Target, a bacterial LAGLIDADG homing endonuclease domain-containing protein: MDAFLSKEAFQMLLALSLISSTSNSDGLLIGHKRGHRFFVEKIFSSSKGFFPSLKKYYALNQAFDKKILGFFSFQTDDKKVKKILAPFAYGKLFLQININKQKKMAFKSYIIDYEKEFFLSHIQLKSTK

Starting nanobody binder, numbered sequentially along its chain: QVQLQESGGGLVQPGGSLRLSCAASGSISSIRTLGWYRQPPGKQREWVATITASGRINYADSVKGRFAISRDNAKNTVYLQMNDLKPEDTAVYYCNALYRWRDSWGQGTQVTVSS

In silico complex, binder last:
């Protein structure tokens, strides 16, 4: 199982990283699954963490034609992650994004997984050239 | 807090083998995954392999078929058997433990593959 980050999605994340140096830049990953691979085609940014409420998450998922693949965060903390370590998010992606010393995006990519409790499990991330 | 200590690094010729070990100690009961990352010279740290508490395994494409991760739960130790080593495998190898979303790292062990 792996994830593929499209050129468009990468550029949208890069733009967020350059504009929002002091604000939370969190949101949703939008795309599709094919077999054992997630294809992240675009993102939706939110000023209220990943989503403002679970009711709003379901409304957004419907608005995106049930194509929410998962979540991303530039400033990850325990409160944010606790929201997605839950049944509704089982099998969804989580991208943790940091800006490294060379001012490039560094990704940690996970699946929301379950073994006696919900946890993050590593997944390989690939990108379009 | 979890403490991780790697061992088994060294100098090896292309085509050779090494086995890395990582002993975990401290607050280990909550660890859900153990794994290996590596940092090649001048490059970012990259994921190599992960094993869950139930024994589910995943590899990076670049090491599939050559590397094997395993764990000994009685000894709280994770291993990386590295076969058919190539110059591109030269890196500092780090042991990783993941609890929910928080990483713990070892100090790293140098692996050098050179003629």
């Amino acid at each position: 199982m792996d994830a593929f980050l499209s050129k468009e999605a990468f550029q949208m994340l890069l733009a967020l990283s350059l504009i929002s140096s002091t604000s939370n830049s969190d949101g949703l990953l939008i795309g599709h699954k094919r077999g054992h691979r997630f294809f992240v085609e675009k993102i939706f940014s939110s000023s209220k963490g990943f989503f403002p409420s679970l009711k709003k998450y379901y409304a957004l998922n419907q608005a995106f034609d049930k194509k929410i693949l998962g979540f991303f965060s530039f400033q990850t903390d325990d409160k944010k992650v606790k929201k997605i370590l839950a049944p509704f998010a089982y099998g969804k992606l989580f991208l943790q994004i940091n800006i490294n010393k060379q001012k490039k995006m560094a990704f940690k990519s996970y699946i929301i997984d379950y073994e006696k409790e919900f946890f993050l499990s590593h997944i390989q991330l690939k990108s379009t050239k | 807090q979890v403490q991780l200590q790697e061992s088994g690094g060294g100098l090896v010729q292309p085509g050779g083998s090494l086995r890395l070990s990582c002993a975990a100690s401290g607050s280990i009961s909550s660890i859900r995954t153990l794994g290996w990352y590596r940092q090649p010279p001048g490059k970012q740290r990259e994921w190599v392999a992960t094993i869950t508490a139930s024994g589910r395994i995943n590899y990076a494409d670049s090491v599939k078929g050559r590397f094997a991760i395993s764990r000994d739960n009685a000894k709280n130790t994770v291993y990386l058997q590295m076969n058919d080593l190539k110059p591109e495998d030269t890196a500092v190898y780090y042991c990783n433990a993941l609890y929910r979303w928080r990483d713990s790292w070892g100090q790293g062990t140098q692996v050098t593959v050179s003629s």

All structures here are modelled, and each effect on binding is computed from the modelled interface rather than measured.

## Step 1: Positions 33, 98 and 101

What happens when the binder takes p.Thr33Arg in CDR1, with p.Leu98Met and p.Trp101Tyr in CDR3?

Prediction: These swaps are predicted to impair binding greatly, so the starting design remains the running best. Originally, Thr33 rests against target Phe119, Leu98 meets target Tyr110 and Leu120, and Trp101 hydrogen-bonds to target Asp78. The variant cannot be placed reliably, and no single swap can be blamed.

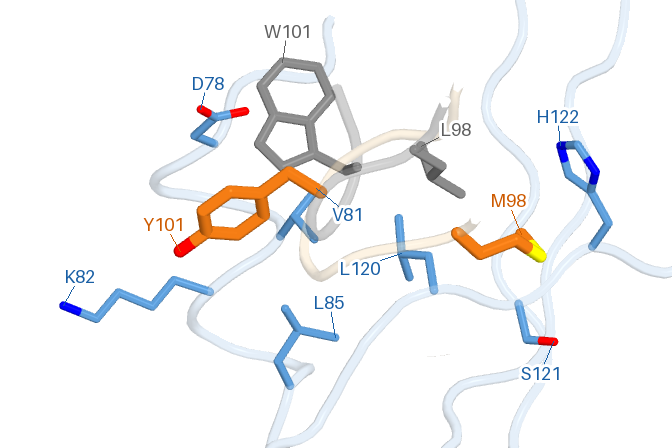
Binder swaps p.Trp101Tyr and p.Leu98Met, old side chains gray and new ones orange, with target residues including Asp78, Val81 and Leu120 in blue. The close-ups each come from a single predicted structure, whose polar contacts are dashed; the description keeps to bonds found in a majority of the models.

## Step 2: Positions 54 and 101

How does the binder fare with p.Ser54Arg in CDR2 and p.Trp101Thr?

Prediction: The pair is predicted to impair binding and is dropped. Arg54 keeps the backbone hydrogen bond to target Glu115 but loses serine's side-chain bond. Thr101 still reaches target Asp78 and Val81, but not Thr76, Asp77 or Leu120, suggesting that it covers too little surface.

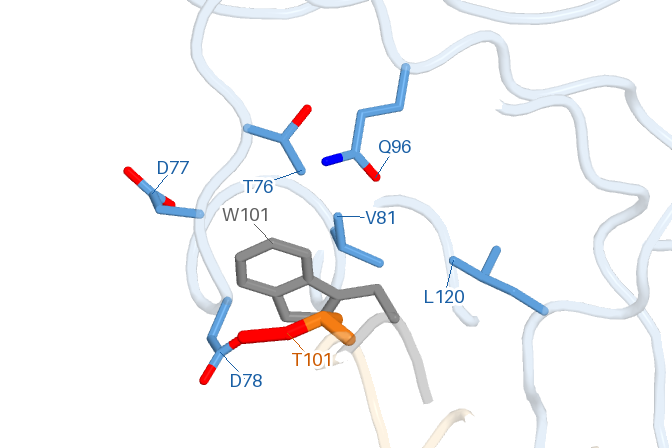
Binder swap p.Trp101Thr with target Thr76, Asp77, Asp78, Val81 and Leu120.

## Step 3: Positions 54 and 58

What if p.Ser54Arg comes with its CDR2 neighbour p.Asn58Leu?

Prediction: Impaired binding is predicted, and neither swap is kept. Arg54 again gives up a hydrogen bond to target Glu115, and sits near the like-charged target Lys116. Leu58 only grazes target Ser121, where asparagine had no lasting contact, and binder Asp61 loses its backbone bond to target Gln124.

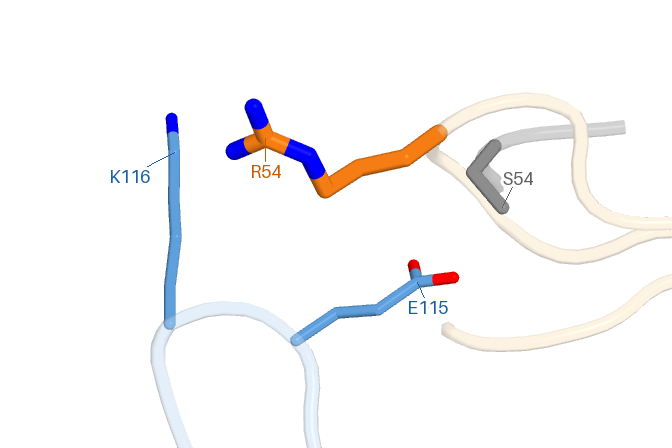
Binder swap p.Ser54Arg with target Glu115 and Lys116.

## Step 4: Position 103

What does lengthening an acidic CDR3 side chain through p.Asp103Glu do?

Prediction: It is predicted to improve binding, and Glu103 joins the running best. The salt bridge to target Lys108 survives, and the extra methylene probably supplies the reach for a new hydrogen bond to target Tyr110. Binder Arg100 also gains a salt bridge to target Glu117 and a bond to the backbone of target Phe118, while binder Trp101 trades target Thr76 and Asp77 for Leu85.

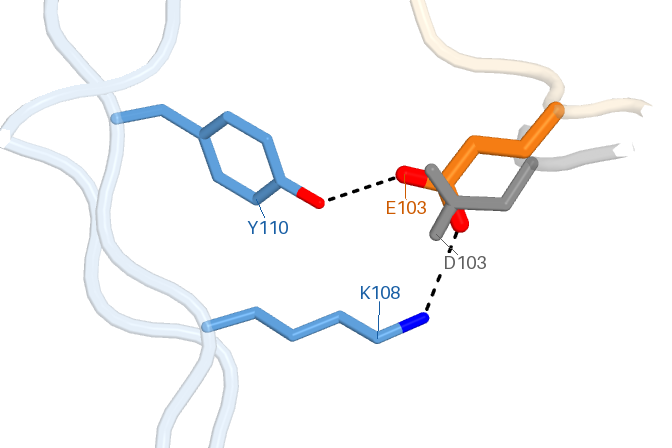
Binder swap p.Asp103Glu with target Lys108 and Tyr110.

## Step 5: Position 30

What follows from removing a CDR1 hydroxyl with p.Ser30Ala?

Prediction: The swap is predicted to impair binding, so serine stays. Ser30 brushes target Glu117, whereas alanine has no consistent partner. Binder Thr33 leaves target Phe119 for a bond to the backbone of target Leu120, and binder Leu98 gains contact with target Tyr110. These mixed changes do not clearly explain the result.

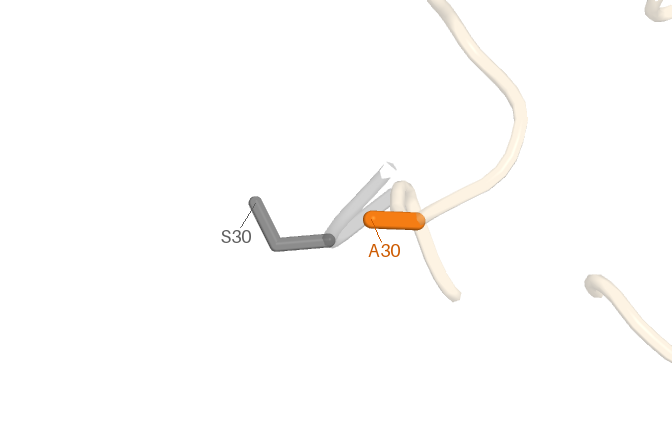
Binder swap p.Ser30Ala, with no target residue close enough to draw.

## Step 6: Positions 53, 101 and 103

How do p.Ala53Ser in CDR2, p.Trp101Phe and p.Glu103Asp act together?

Prediction: They are predicted to impair binding and are set aside. Ser53 turns a faint contact with target Glu115 into a hydrogen bond, but Phe101 loses the bond to target Asp78 and shifts from target Lys82, Leu85 and Leu120 toward Thr76 and Asp77. Asp103 no longer bonds to target Tyr110, so reversing step 4 plausibly contributes.

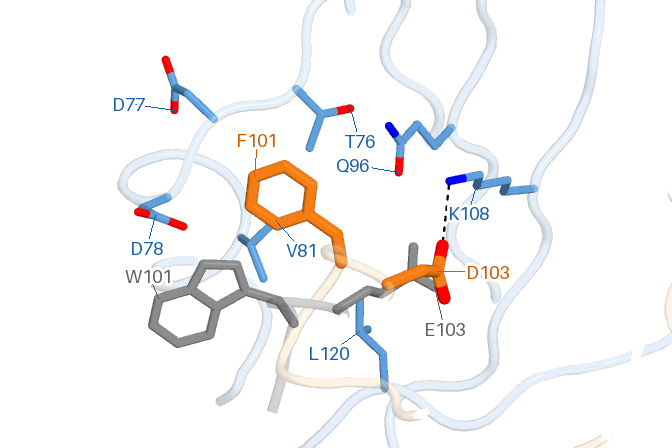
Binder swaps p.Trp101Phe and p.Glu103Asp with target Asp78, Val81, Lys108 and Leu120.

## Step 7: Positions 53, 54 and 98

What about p.Ala53Gln and p.Ser54Asn alongside p.Leu98Met?

Prediction: This combination is predicted to improve binding, and all three swaps carry forward. Gln53 gains a backbone hydrogen bond to target Glu115, while Asn54 keeps its own and lies against that glutamate without serine's side-chain bond. Flexible Met98 spans target Tyr110 and Leu120, where leucine in the running best met only Leu120. Either region could account for the gain.

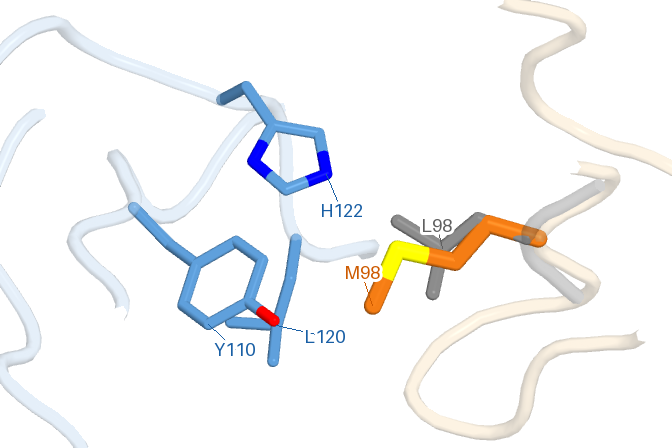
Binder swap p.Leu98Met with target Tyr110, Leu120 and His122.

## Step 8: Positions 32 and 100

What comes of p.Arg32Phe in CDR1 with p.Arg100Asp in CDR3?

Prediction: Binding is predicted to be severely impaired, and both arginines stay. Each forms a salt bridge with target Glu117, and Arg32 also leans on target Phe119. The variant has no dependable placement; removing both positive charges and adding a negative one near that glutamate is a likely cause.

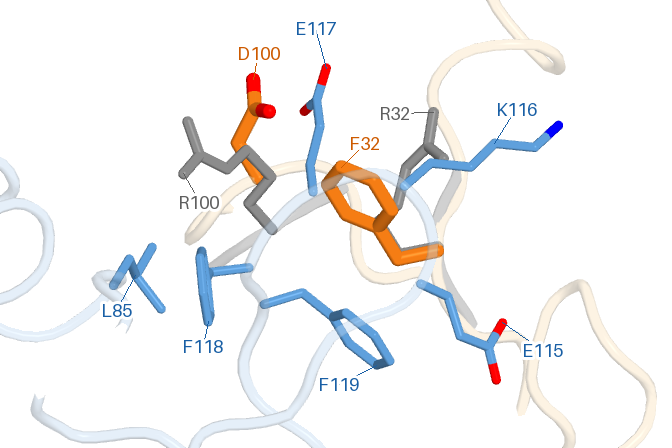
Binder swaps p.Arg32Phe and p.Arg100Asp with target Leu85, Glu117, Phe118 and Phe119.

## Step 9: Positions 32 and 100

How do the polar replacements p.Arg32Glu and p.Arg100Ser compare with the running best?

Prediction: They are predicted to impair binding sharply and are discarded. Again no trustworthy bound arrangement emerges. The acid now sits at the other position, but the shared feature suggests the same problem: target Glu117 loses both of its positive partners.

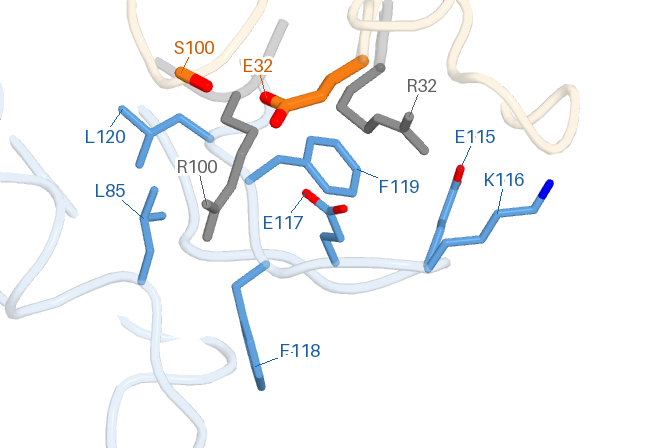
Binder swaps p.Arg32Glu and p.Arg100Ser with target Glu117, Phe119 and Leu120.

## Step 10: Position 56

What is the effect of p.Arg56Leu alone in CDR2?

Prediction: This one swap is predicted to impair binding greatly, so Arg56 remains. Arginine forms salt bridges with target Asp113 and Glu115, and with leucine the binder's position becomes uncertain. A short hydrocarbon side chain presumably leaves these acids without a compensating charge.

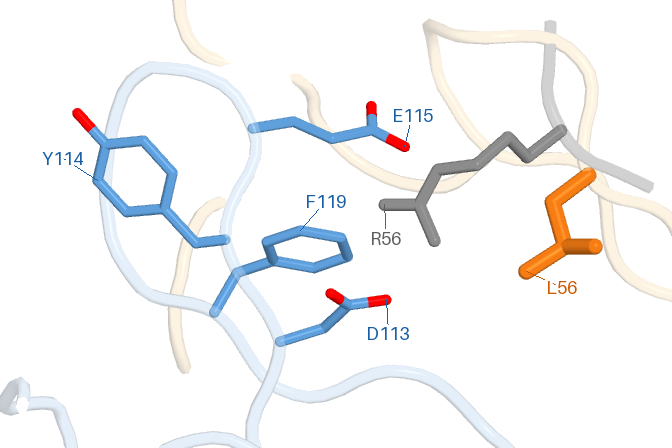
Binder swap p.Arg56Leu with target Asp113, Tyr114, Glu115 and Phe119.

## Step 11: Positions 33 and 57

Where do p.Thr33Ala in CDR1 and p.Ile57Thr in CDR2 lead?

Prediction: Improved binding is predicted, and both enter the running best. Ala33 only skims target Phe119, which threonine pressed against, and neither residue at binder position 57 has a steady partner. Elsewhere, binder Trp47 and Asp61 gain contact with target Ile123 and Lys126 respectively, and binder Glu103 renews its bond to target Tyr110. The binder may settle more comfortably, but the swapped residues' own contacts do not explain the gain.

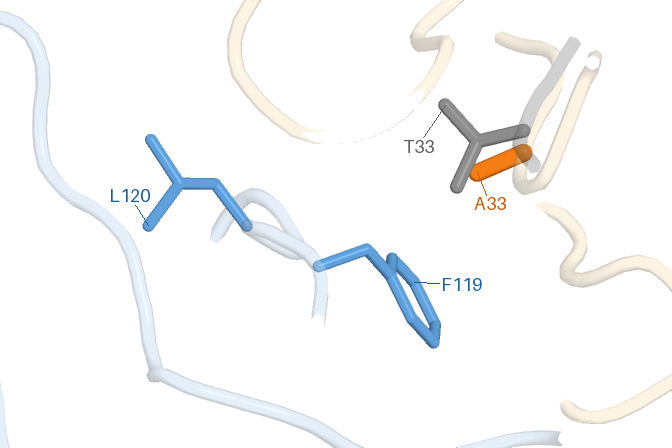
Binder swap p.Thr33Ala with target Phe119 and Leu120.

## Step 12: Positions 102 and 103

What happens with p.Arg102Phe and p.Glu103Asp in CDR3?

Prediction: The swaps are predicted to impair binding and are not retained. Phe102 loses arginine's salt bridge to target Asp78 and finds no replacement. Asp103 merely brushes target Lys108 and Tyr110, whereas glutamate bonds to both and to target His122. Either loss of polar pairing could matter.

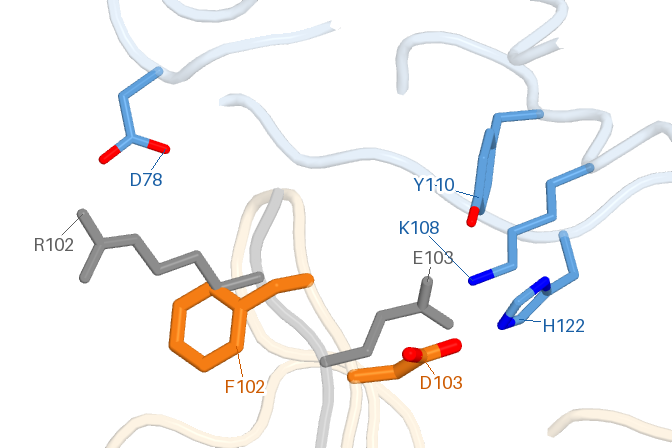
Binder swaps p.Glu103Asp and p.Arg102Phe with target Asp78, Lys108, Tyr110 and His122.

## Step 13: Position 101

What does p.Trp101Phe do by itself?

Prediction: Predicted binding is about unchanged, and Trp101 stays. Phenylalanine loses the hydrogen bond to target Asp78 yet covers the same target residues: Asp78, Val81, Lys82, Leu85 and Leu120. In this background, the ring's coverage appears to matter more than that bond.

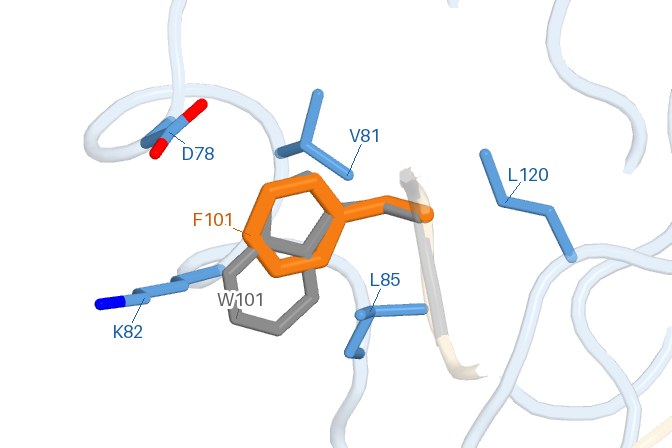
Binder swap p.Trp101Phe with target Asp78, Val81, Lys82, Leu85 and Leu120.

## Step 14: Positions 53, 54 and 99

How does the binder respond to p.Gln53Gly and p.Asn54Arg, plus p.Tyr99Leu in CDR3?

Prediction: Binding is predicted to hold roughly level, leaving the running best as it is. Both CDR2 positions keep their backbone bonds to target Glu115, and Leu99 loses only a glancing contact with target Phe119. Unlike in steps 2 and 3, Arg54 displaces no side-chain hydrogen bond, which may be why it is tolerated here.

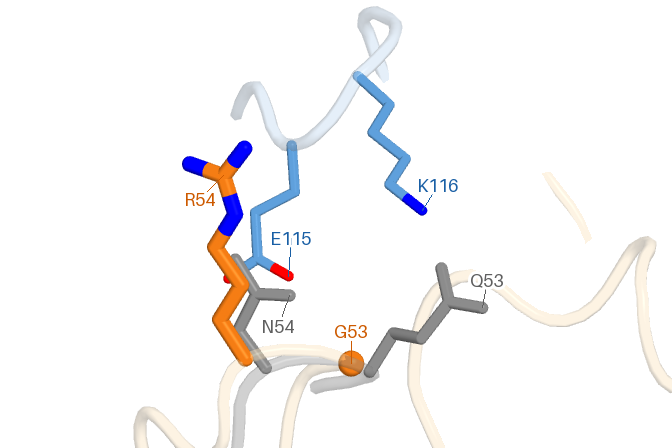
Binder swaps p.Asn54Arg and p.Gln53Gly with target Glu115 and Lys116.

## Step 15: Positions 50, 101 and 102

What results from p.Thr50Arg in CDR2 with p.Trp101Arg and p.Arg102His?

Prediction: The trio is predicted to impair binding heavily and is rejected. Where Thr50 grazed target His122, Arg50 bonds to target Asp113 and Ser121. Arg101 takes over the salt bridge to target Asp78 that His102 loses, but leaves target Leu120 and sits near the positive target Lys82. The whole binder shifts, and its Trp47 loses target His122 and Ile123. New salt bridges apparently cannot offset this disruption.

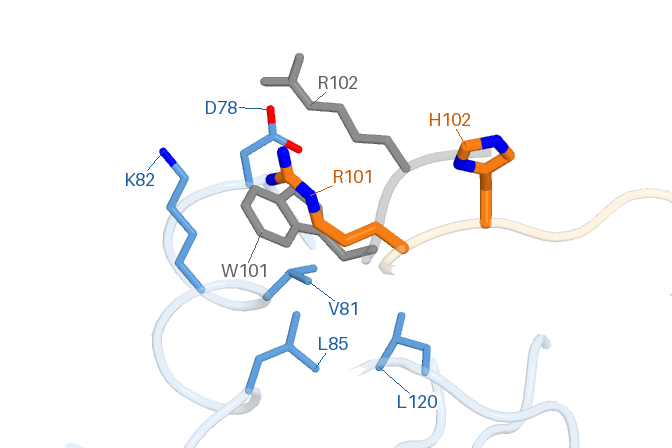
Binder swaps p.Trp101Arg and p.Arg102His with target Asp78, Lys82 and Leu120.

## Step 16: Position 32

What if one basic residue replaces another, through p.Arg32Lys?

Prediction: Little change in binding is predicted, so Arg32 is retained. Lysine keeps the salt bridge to target Glu117 and the contact with target Phe119, suggesting that either long, positive side chain serves.

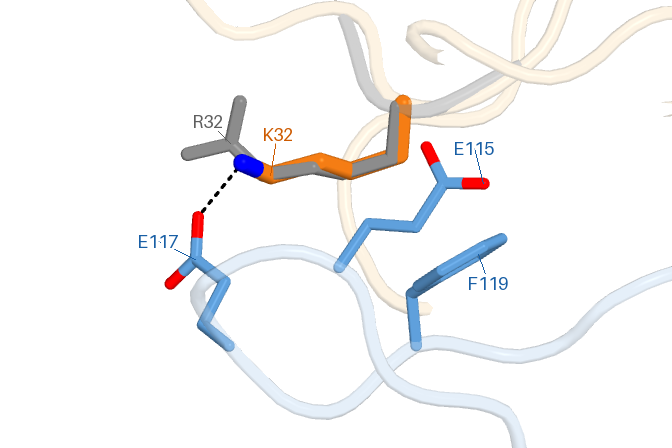
Binder swap p.Arg32Lys with target Glu115, Glu117 and Phe119.

## Step 17: Position 100

How does the hydrophobic swap p.Arg100Ile fare?

Prediction: It is predicted to leave binding much the same and is not adopted. Isoleucine loses the salt bridge to target Glu117, the bond to target Phe118 and the contact with target Leu85. It still lies against Glu117 and keeps the backbone-to-backbone bond with target Leu120. The charge here seems dispensable, perhaps because binder Arg32 remains.

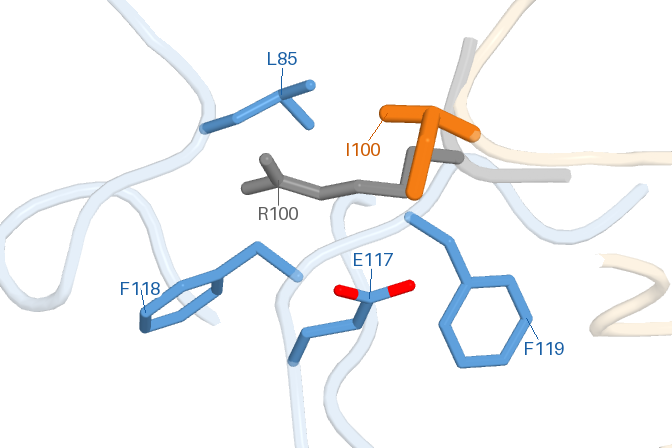
Binder swap p.Arg100Ile with target Leu85, Glu117, Phe118 and Phe119.

## The overall best

The design from step 11 is the overall best, predicted to bind far better than the start. It carries p.Thr33Ala, p.Ala53Gln, p.Ser54Asn, p.Ile57Thr, p.Leu98Met and p.Asp103Glu.

Final nanobody: QVQLQESGGGLVQPGGSLRLSCAASGSISSIRALGWYRQPPGKQREWVATITQNGRTNYADSVKGRFAISRDNAKNTVYLQMNDLKPEDTAVYYCNAMYRWRESWGQGTQVTVSS

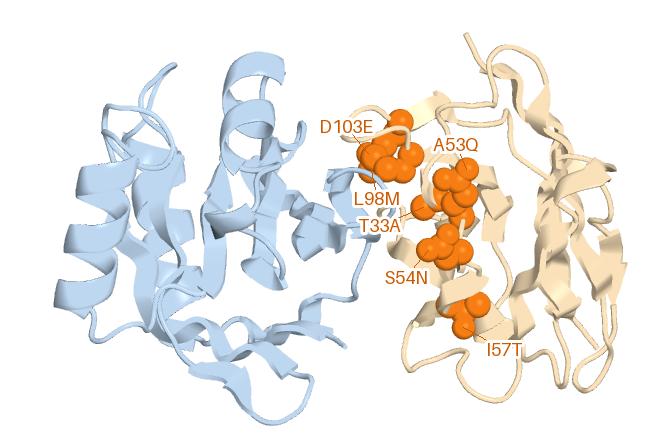
The final complex, target pale blue and binder pale orange, with side chains that differ from the start as orange spheres.

## What this target wants

The predictions favor positive side chains facing target Asp113, Glu115 and Glu117: arginine at binder position 56, and arginine or lysine at 32. Binder positions 53, 54 and 100 bond through their backbones and accept more variety, depending on their surroundings.

In CDR3, they favor glutamate over aspartate at 103, reaching target Lys108, Tyr110 and His122, and tryptophan or phenylalanine at 101, covering target Val81, Leu85 and Leu120. Binder Met98 and Arg102 add hydrophobic contact and a salt bridge, though neither is tested alone. The unvaried framework residues Tyr37, Trp47 and Asp61 hold the target stretch from His122 to Lys126, while binder Thr52 and Asn96 bond to target Glu115 and His122 respectively.

The predictions argue against leucine at binder position 56, alanine at 30, and replacing both arginines at 32 and 100 while introducing an acid. They also disfavor combinations that shrink the coverage at 101 or pull Trp47 from its partners, even when new salt bridges form.